Biochemist: The target is a bacterial DUF302 domain-containing protein: MLAGLFHWYSPYDVAQTARQLEDALKVQGFTIFTHFDHSRAAQEVGYQMLPTVVLVFGNPKGGTPLMLAAPTLAIDLPSKILIRQDKNLTVEVFFNTMAYLKERHHLINMDKEVIDFDQKVREIIRSSLRPHHRCV

The starting minibinder is: VKSHGEIAVEAIMKFINKLDRKEGTRILRNAMAEIQEEIEGETDPKALTRKFYEALLKVLRRYQKKYPNDEGLAESIKDVEAEAAQ

Here is the predicted structure of the unmutated complex.
Amino acid sequence: MLAGLFHWYSPYDVAQTARQLEDALKVQGFTIFTHFDHSRAAQEVGYQMLPTVVLVFGNPKGGTPLMLAAPTLAIDLPSKILIRQDKNLTVEVFFNTMAYLKERHHLINMDKEVIDFDQKVREIIRSSLRPHHRCV
Amino acid sequence: VKSHGEIAVEAIMKFINKLDRKEGTRILRNAMAEIQEEIEGETDPKALTRKFYEALLKVLRRYQKKYPNDEGLAESIKDVEAEAAQ
């Protein structure tokens, strides 16, 4: 278990997982700033990497007050979700929690805002990626 | 020392290796998500381990009903039950 990373398993491949999370984040009022496709970048320099995508998302209305209170936080914003396939074909989702970033950058106040943000993102991930109980 | 994720993958792979690749992958990914959903939020190490094994056995036993003669499932259930008892 890695400190500061919320972890989830997706029932979908990496591409579908990324699209579903992107759509759900947009519905909830977040902006998707960019994607990083690390596996494509690795291939361009001669390495093989299983599918690995980072979504970069946020809301300046929420993020700006945090950065004003703890300016070094800007190095770690906007927020990021990692979606990756491992060697066993599982698809994992990691979210770099604001609670961890709050601790890293010594943000003293705004506990409710940080808790509410992390809970909202975790619920988006959980609800977008619910398993199926179908017996086939 | 194996992680819970590694334990679950090994147990499920003994069954799905015989299936069509696409169906086996779907089963694996869905099972991992189901197990994660069952253990999410638990912070006590002992309770987390108990919930993990319960969730894994629930998945394996559900597939055993569909494939009652699959030796891989029977082996996985036996092995997981033994691990859970430790």

Structural biologist: Every structure and outcome here is a prediction, and none has been checked by experiment.

Biochemist: What do Leu28Pro and Glu37Met, in the binder's second helix, do?

Structural biologist: Predicted affinity is far lower. Position 28 trades target Thr90 for Leu89, and Met37 keeps target Pro131 but loses the Trp8 packing and Arg130 salt bridge. The binder shifts, and its Arg29 loses hydrogen bonds to target Gln85 and Leu89. Proline may distort the helix, though either substitution could contribute.

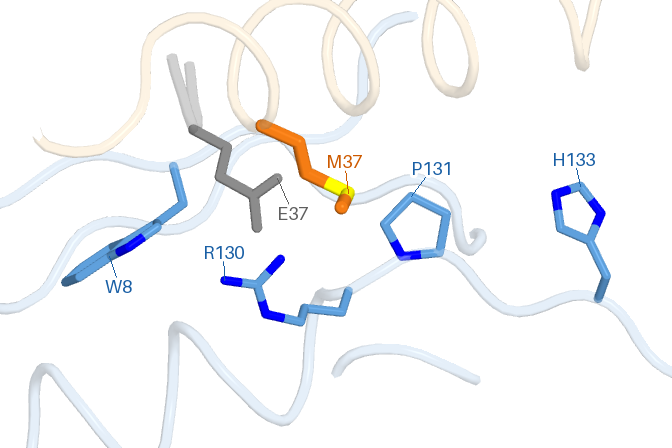
Glu37Met, old side chain gray and new orange, with target Trp8, Arg130 and Pro131 in blue. Only one of the repeated predictions is pictured each time, with dashes for its possible hydrogen bonds; the text counts only contacts that most of the models share.

Biochemist: And Asn30His with Met32Gln, along the same helix?

Structural biologist: Computed binding drops sharply, and the binder cannot be placed reliably. Asn30 had hydrogen-bonded to the target's His132 backbone, while Met32 lay against target Tyr9. Polar glutamine may suit that aromatic ring less well than methionine.

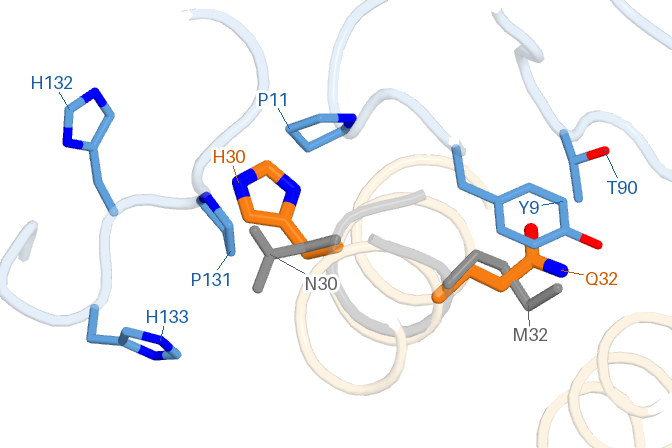
Asn30His and Met32Gln with target Tyr9, Pro131 and His132.

Biochemist: What about Lys66Pro and Tyr67Phe, where the third helix ends?

Structural biologist: Predicted affinity is essentially unchanged, so the parent sequence stays. Lys66 only grazed target Val136, and neither new residue makes lasting contact with the target.

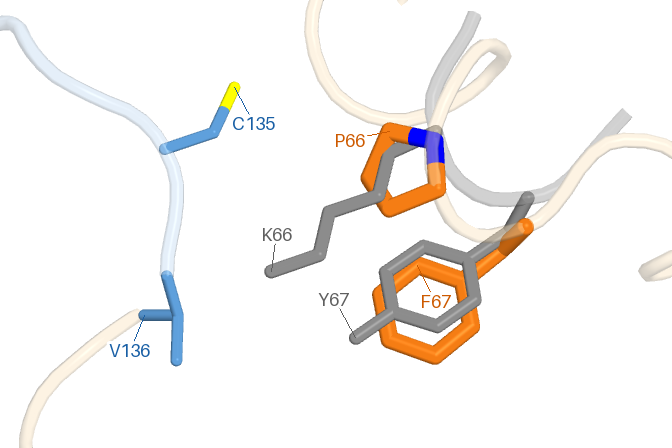
Lys66Pro and Tyr67Phe with target Cys135 and Val136.

Biochemist: How does Asn30Ile fare with Asp70Ala, a loop substitution?

Structural biologist: It outperforms in silico and becomes the parent sequence. Ile30 gives up the hydrogen bond to target His132 and merely brushes Pro11 and Pro131, while position 70 stays off the interface. The contacts don't explain the gain.

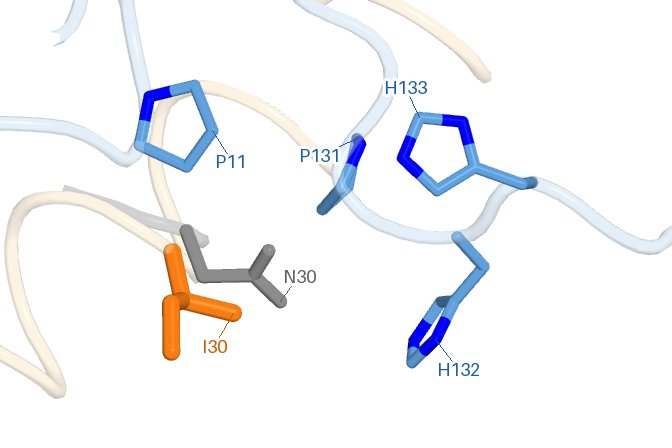
Asn30Ile with target Pro11, Pro131 and His132.

Biochemist: Suppose we take Glu34Leu and, in the loop after the second helix, Glu40Gln?

Structural biologist: Computed binding holds level, and neither is kept. Leu34 adds target Val136 to its Pro131 contact. Gln40 gives up a salt bridge with target Arg122 but hydrogen-bonds to Arg126, so gains and losses may cancel.

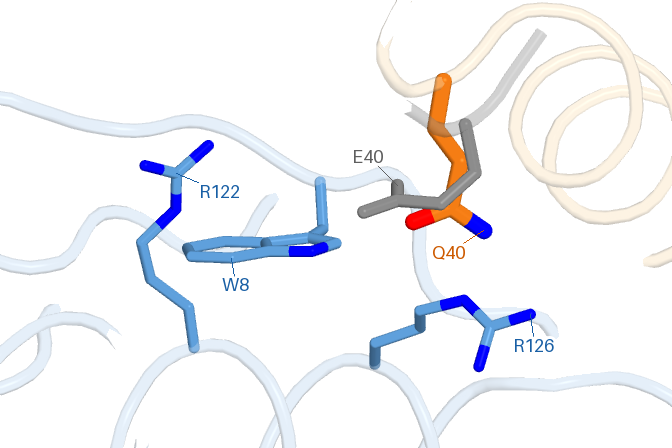
Glu40Gln with target Trp8, Arg122 and Arg126.

Biochemist: What happens with Glu34Asp and Glu37Leu?

Structural biologist: This variant is less likely to bind, by the model. Asp34 gains a hydrogen bond to target His133, but Leu37 replaces salt bridges to target Arg126 and Arg130 with nonpolar contact on Pro131. Losing those charge pairs plausibly outweighs the gain.

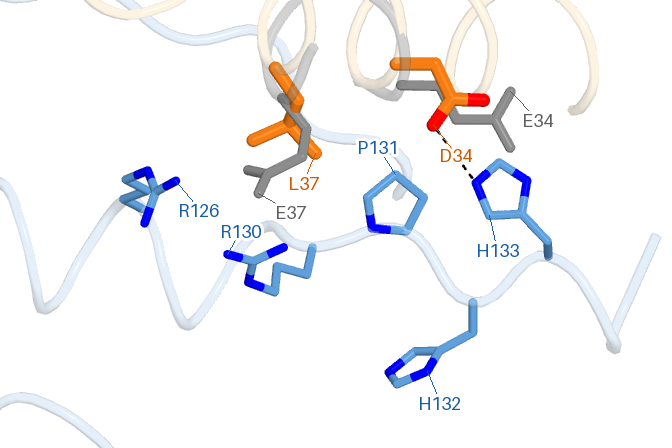
Glu34Asp and Glu37Leu with target Arg126, Arg130, Pro131 and His133.

Biochemist: And Leu28Asn together with Glu37Phe?

Structural biologist: The pair is predicted to destabilize the complex severely. Asn28 leaves target Thr90 to hydrogen-bond with the Asn88 backbone. Phe37 rests against target Trp8, Arg126, Arg130 and Pro131, but cannot form salt bridges. Binder Arg29 also loses its bonds to target Gln85 and Leu89, and binder Glu40 its pairing with target Arg122. The extra packing apparently cannot compensate.

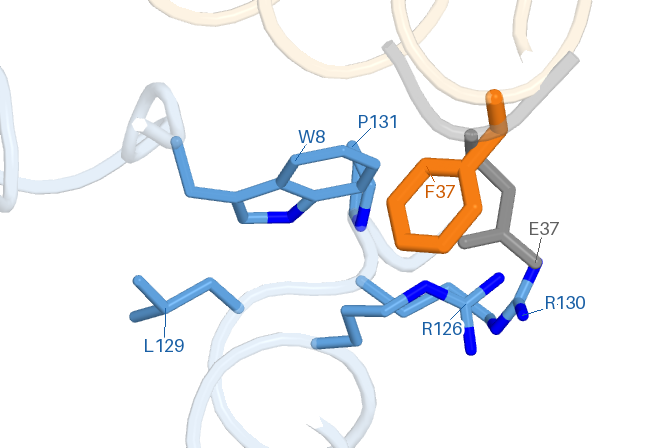
Glu37Phe with target Trp8, Arg126, Arg130 and Pro131.

Biochemist: How about Glu34Asp with Gln36Glu?

Structural biologist: Predicted affinity is much lower, with no dependable binding arrangement. Glu34 had touched target Pro131, and Gln36 target Trp8. Glutamate puts a charge beside that aromatic strand residue and lacks glutamine's hydrogen-bond donor, which may matter, though Asp34 could share the blame.

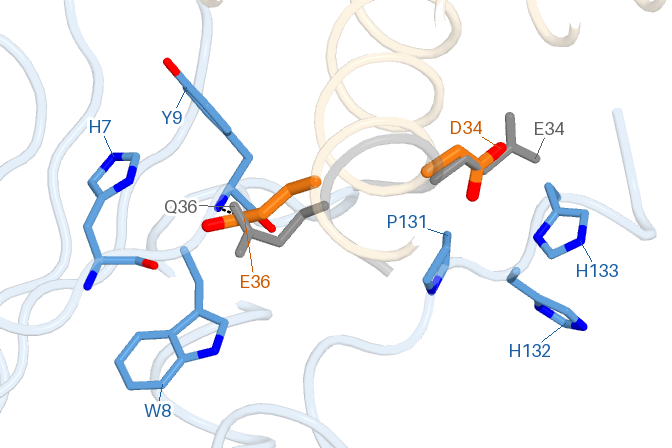
Gln36Glu and Glu34Asp with target His7, Trp8, Tyr9 and Pro131.

Biochemist: What comes of Ile30Gln plus Glu75Lys, in the fourth helix?

Structural biologist: The variant performs about like the parent sequence in silico and isn't adopted. Gln30 settles against target Pro131, which isoleucine only skimmed, and position 75 stays clear of the target. Position 30 seems not to require a nonpolar residue.

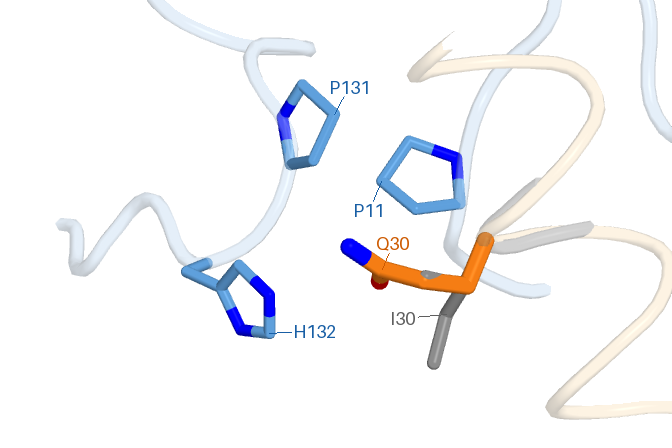
Ile30Gln with target Pro11, Pro131 and His132.

Biochemist: And Val9Met, in the first helix, with Glu37Ser?

Structural biologist: Computed binding goes down. Met9 contacts target Asn88 as valine did, but short, neutral Ser37 no longer holds target Arg126 or Arg130. Those lost salt bridges are the likelier cause.

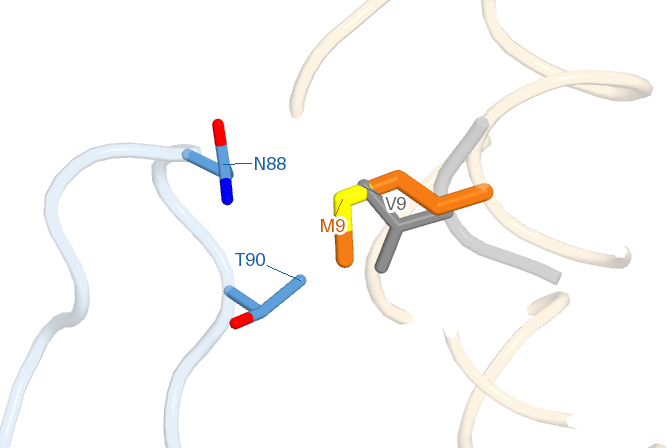
Val9Met with target Asn88 and Thr90.

Biochemist: What do Arg29Asn and Glu37Lys do?

Structural biologist: They make binding far less likely, by the model, which finds no convincing placement. Arg29 had lain against target Pro11 and Val91 while hydrogen-bonding to Gln85 and the Leu89 backbone; asparagine is probably too short for that. Lys37 also reverses the charge that paired with the target's arginines, and the effects can't be separated.

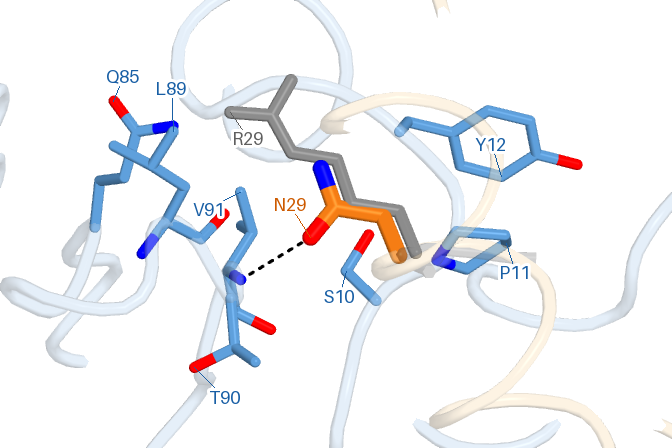
Arg29Asn with target Pro11, Gln85, Leu89 and Val91.

Biochemist: What about Ala33Trp with Glu37Arg?

Structural biologist: Together they are predicted to stabilize the complex, giving a new parent sequence. Ala33 touched only target Pro11 and Pro131; tryptophan also reaches Leu129 and Arg130 and hydrogen-bonds to the Leu129 backbone. Arg37 trades the salt bridges for packing on target Arg126 and a bond to its backbone, despite the nearby positive charges. Binder Gln36 gains hydrogen bonds to target His7. Tryptophan's broad ring may drive the gain, but no variant isolates it.

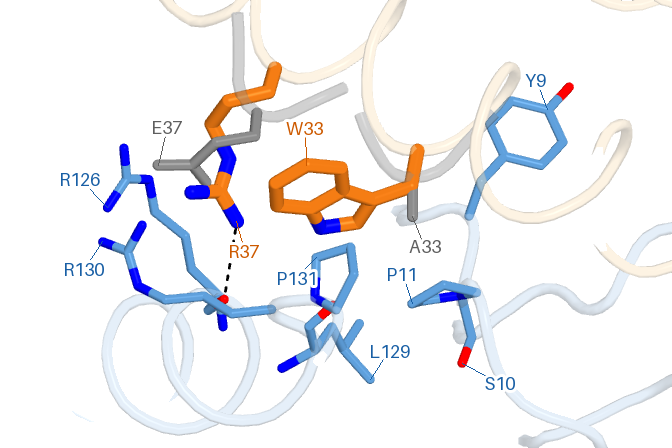
Ala33Trp and Glu37Arg with target Pro11, Arg126, Leu129, Arg130 and Pro131.

Biochemist: From there, how do Ile30Phe and Arg37Tyr fare?

Structural biologist: The variant underperforms in silico. Phe30 leans on target Pro131. Tyr37 abandons the target's Arg126 backbone, lying against Trp8 and hydrogen-bonding to Arg130 instead, while binder Trp33 loses its packing against target Leu129. Either substitution could be responsible.

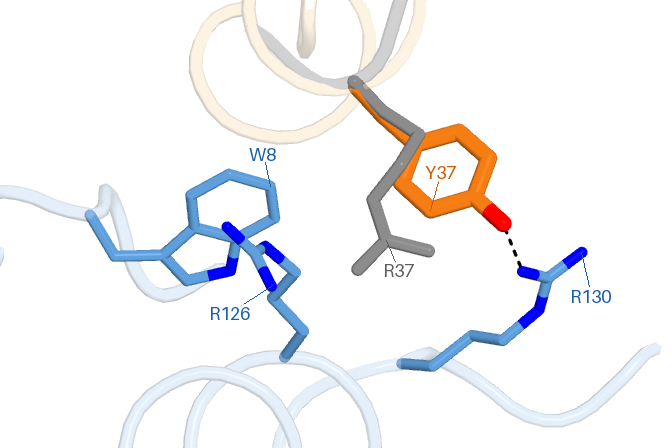
Arg37Tyr with target Trp8, Arg126 and Arg130.

Biochemist: And Arg37Tyr with Glu83Leu, in the fourth helix?

Structural biologist: Predicted affinity hardly moves, so the parent sequence stands. Tyr37 lets go of target Arg126 and just grazes Trp8, and position 83 stays away from the target. Binder Trp33 again loses packing on target Leu129, but gains Trp8. Arg37 thus looks replaceable, and Phe30 becomes the stronger suspect in the previous variant.

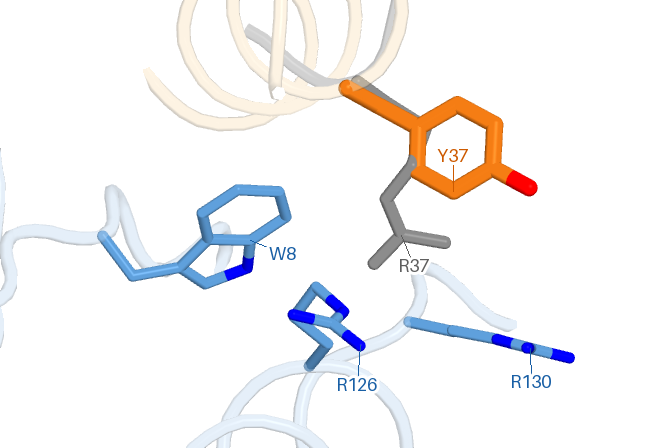
Arg37Tyr with target Trp8, Arg126 and Arg130.

Biochemist: What is the effect of Leu28Tyr and Met32Phe?

Structural biologist: Computed binding falls steeply, and the binder's position becomes uncertain. Leu28 and Met32 had fitted against target Thr90 and Tyr9, both on strands. Bulky, rigid rings may not fit where those aliphatic side chains did.

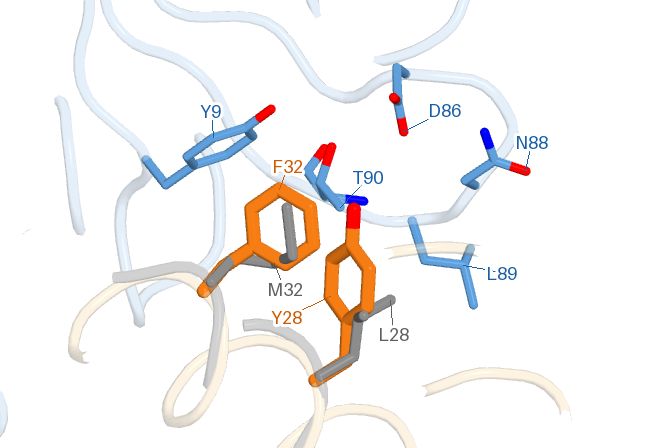
Leu28Tyr and Met32Phe, with the variant laid onto the earlier design's pose, beside target Tyr9, Leu89 and Thr90.

Biochemist: And Leu28Ala with Gln36Arg?

Structural biologist: This variant badly underperforms in silico. Ala28 loses target Thr90 and scarcely reaches Leu89. Arg36 keeps contact with target Tyr9 but forfeits glutamine's hydrogen bonds to His7 and Tyr9. The binder shifts, its Arg29 and Trp33 lose their backbone bonds to target Leu89 and Leu129, and its Met32 leaves target Tyr9. The original pair probably helps seat the helix.

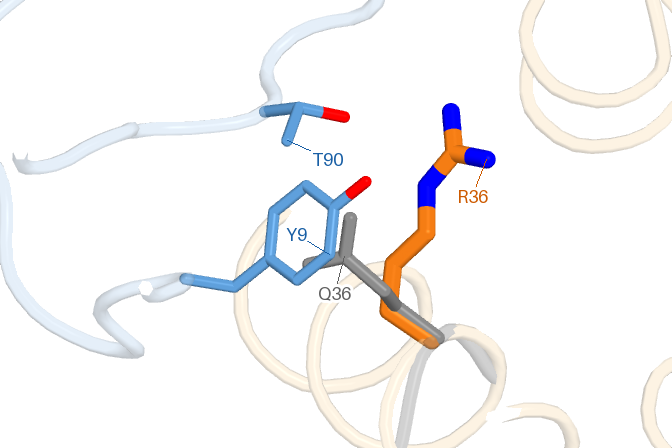
Gln36Arg, with the old binder laid onto the new pose, beside target Tyr9 and Thr90.

Biochemist: Which design comes out best overall?

Structural biologist: The one carrying Asn30Ile, Ala33Trp, Glu37Arg and Asp70Ala. Its interface is confidently modelled, and its predicted affinity is far higher than the starting design's: VKSHGEIAVEAIMKFINKLDRKEGTRILRIAMWEIQREIEGETDPKALTRKFYEALLKVLRRYQKKYPNAEGLAESIKDVEAEAAQ

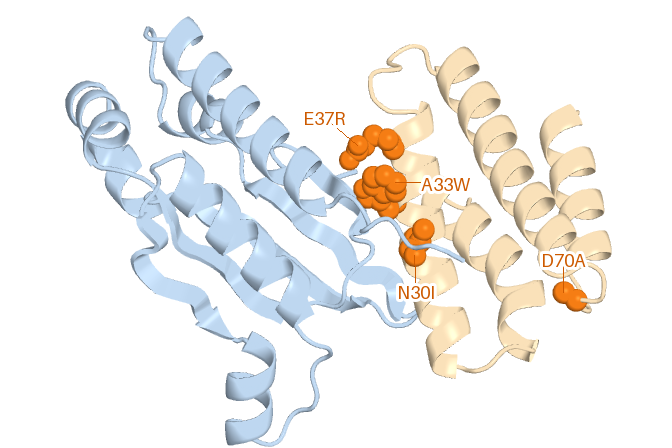
The whole final complex, target pale blue and binder pale orange, with side chains that differ from the start as orange spheres.

Biochemist: So what does this target want from a binder?

Structural biologist: The predictions favor an interface carried by the binder's second helix. Facing the target's strands, they favor medium-sized nonpolar Leu28 and Met32 against Thr90 and Tyr9, long Arg29 reaching Gln85 and the Leu89 backbone, and neutral Gln36 hydrogen-bonding to His7 and Tyr9. They also favor large, aromatic Trp33 against target Pro11 and Leu129 through Pro131.

With alanine at binder position 33, glutamate at 37 does best among the variants tried, pairing with the target's arginines; alongside Trp33, arginine or tyrosine can serve. At the edges, binder Val9 touches target Asn88, and binder Glu40 pairs with target Arg122 and Arg126, although glutamine seems tolerated there.

The predictions argue against proline, asparagine, tyrosine or alanine at binder position 28, a short residue at 29, rings at 30, glutamine or phenylalanine at 32, and either charge at 36. Since all substitutions came in pairs, these preferences remain inferences.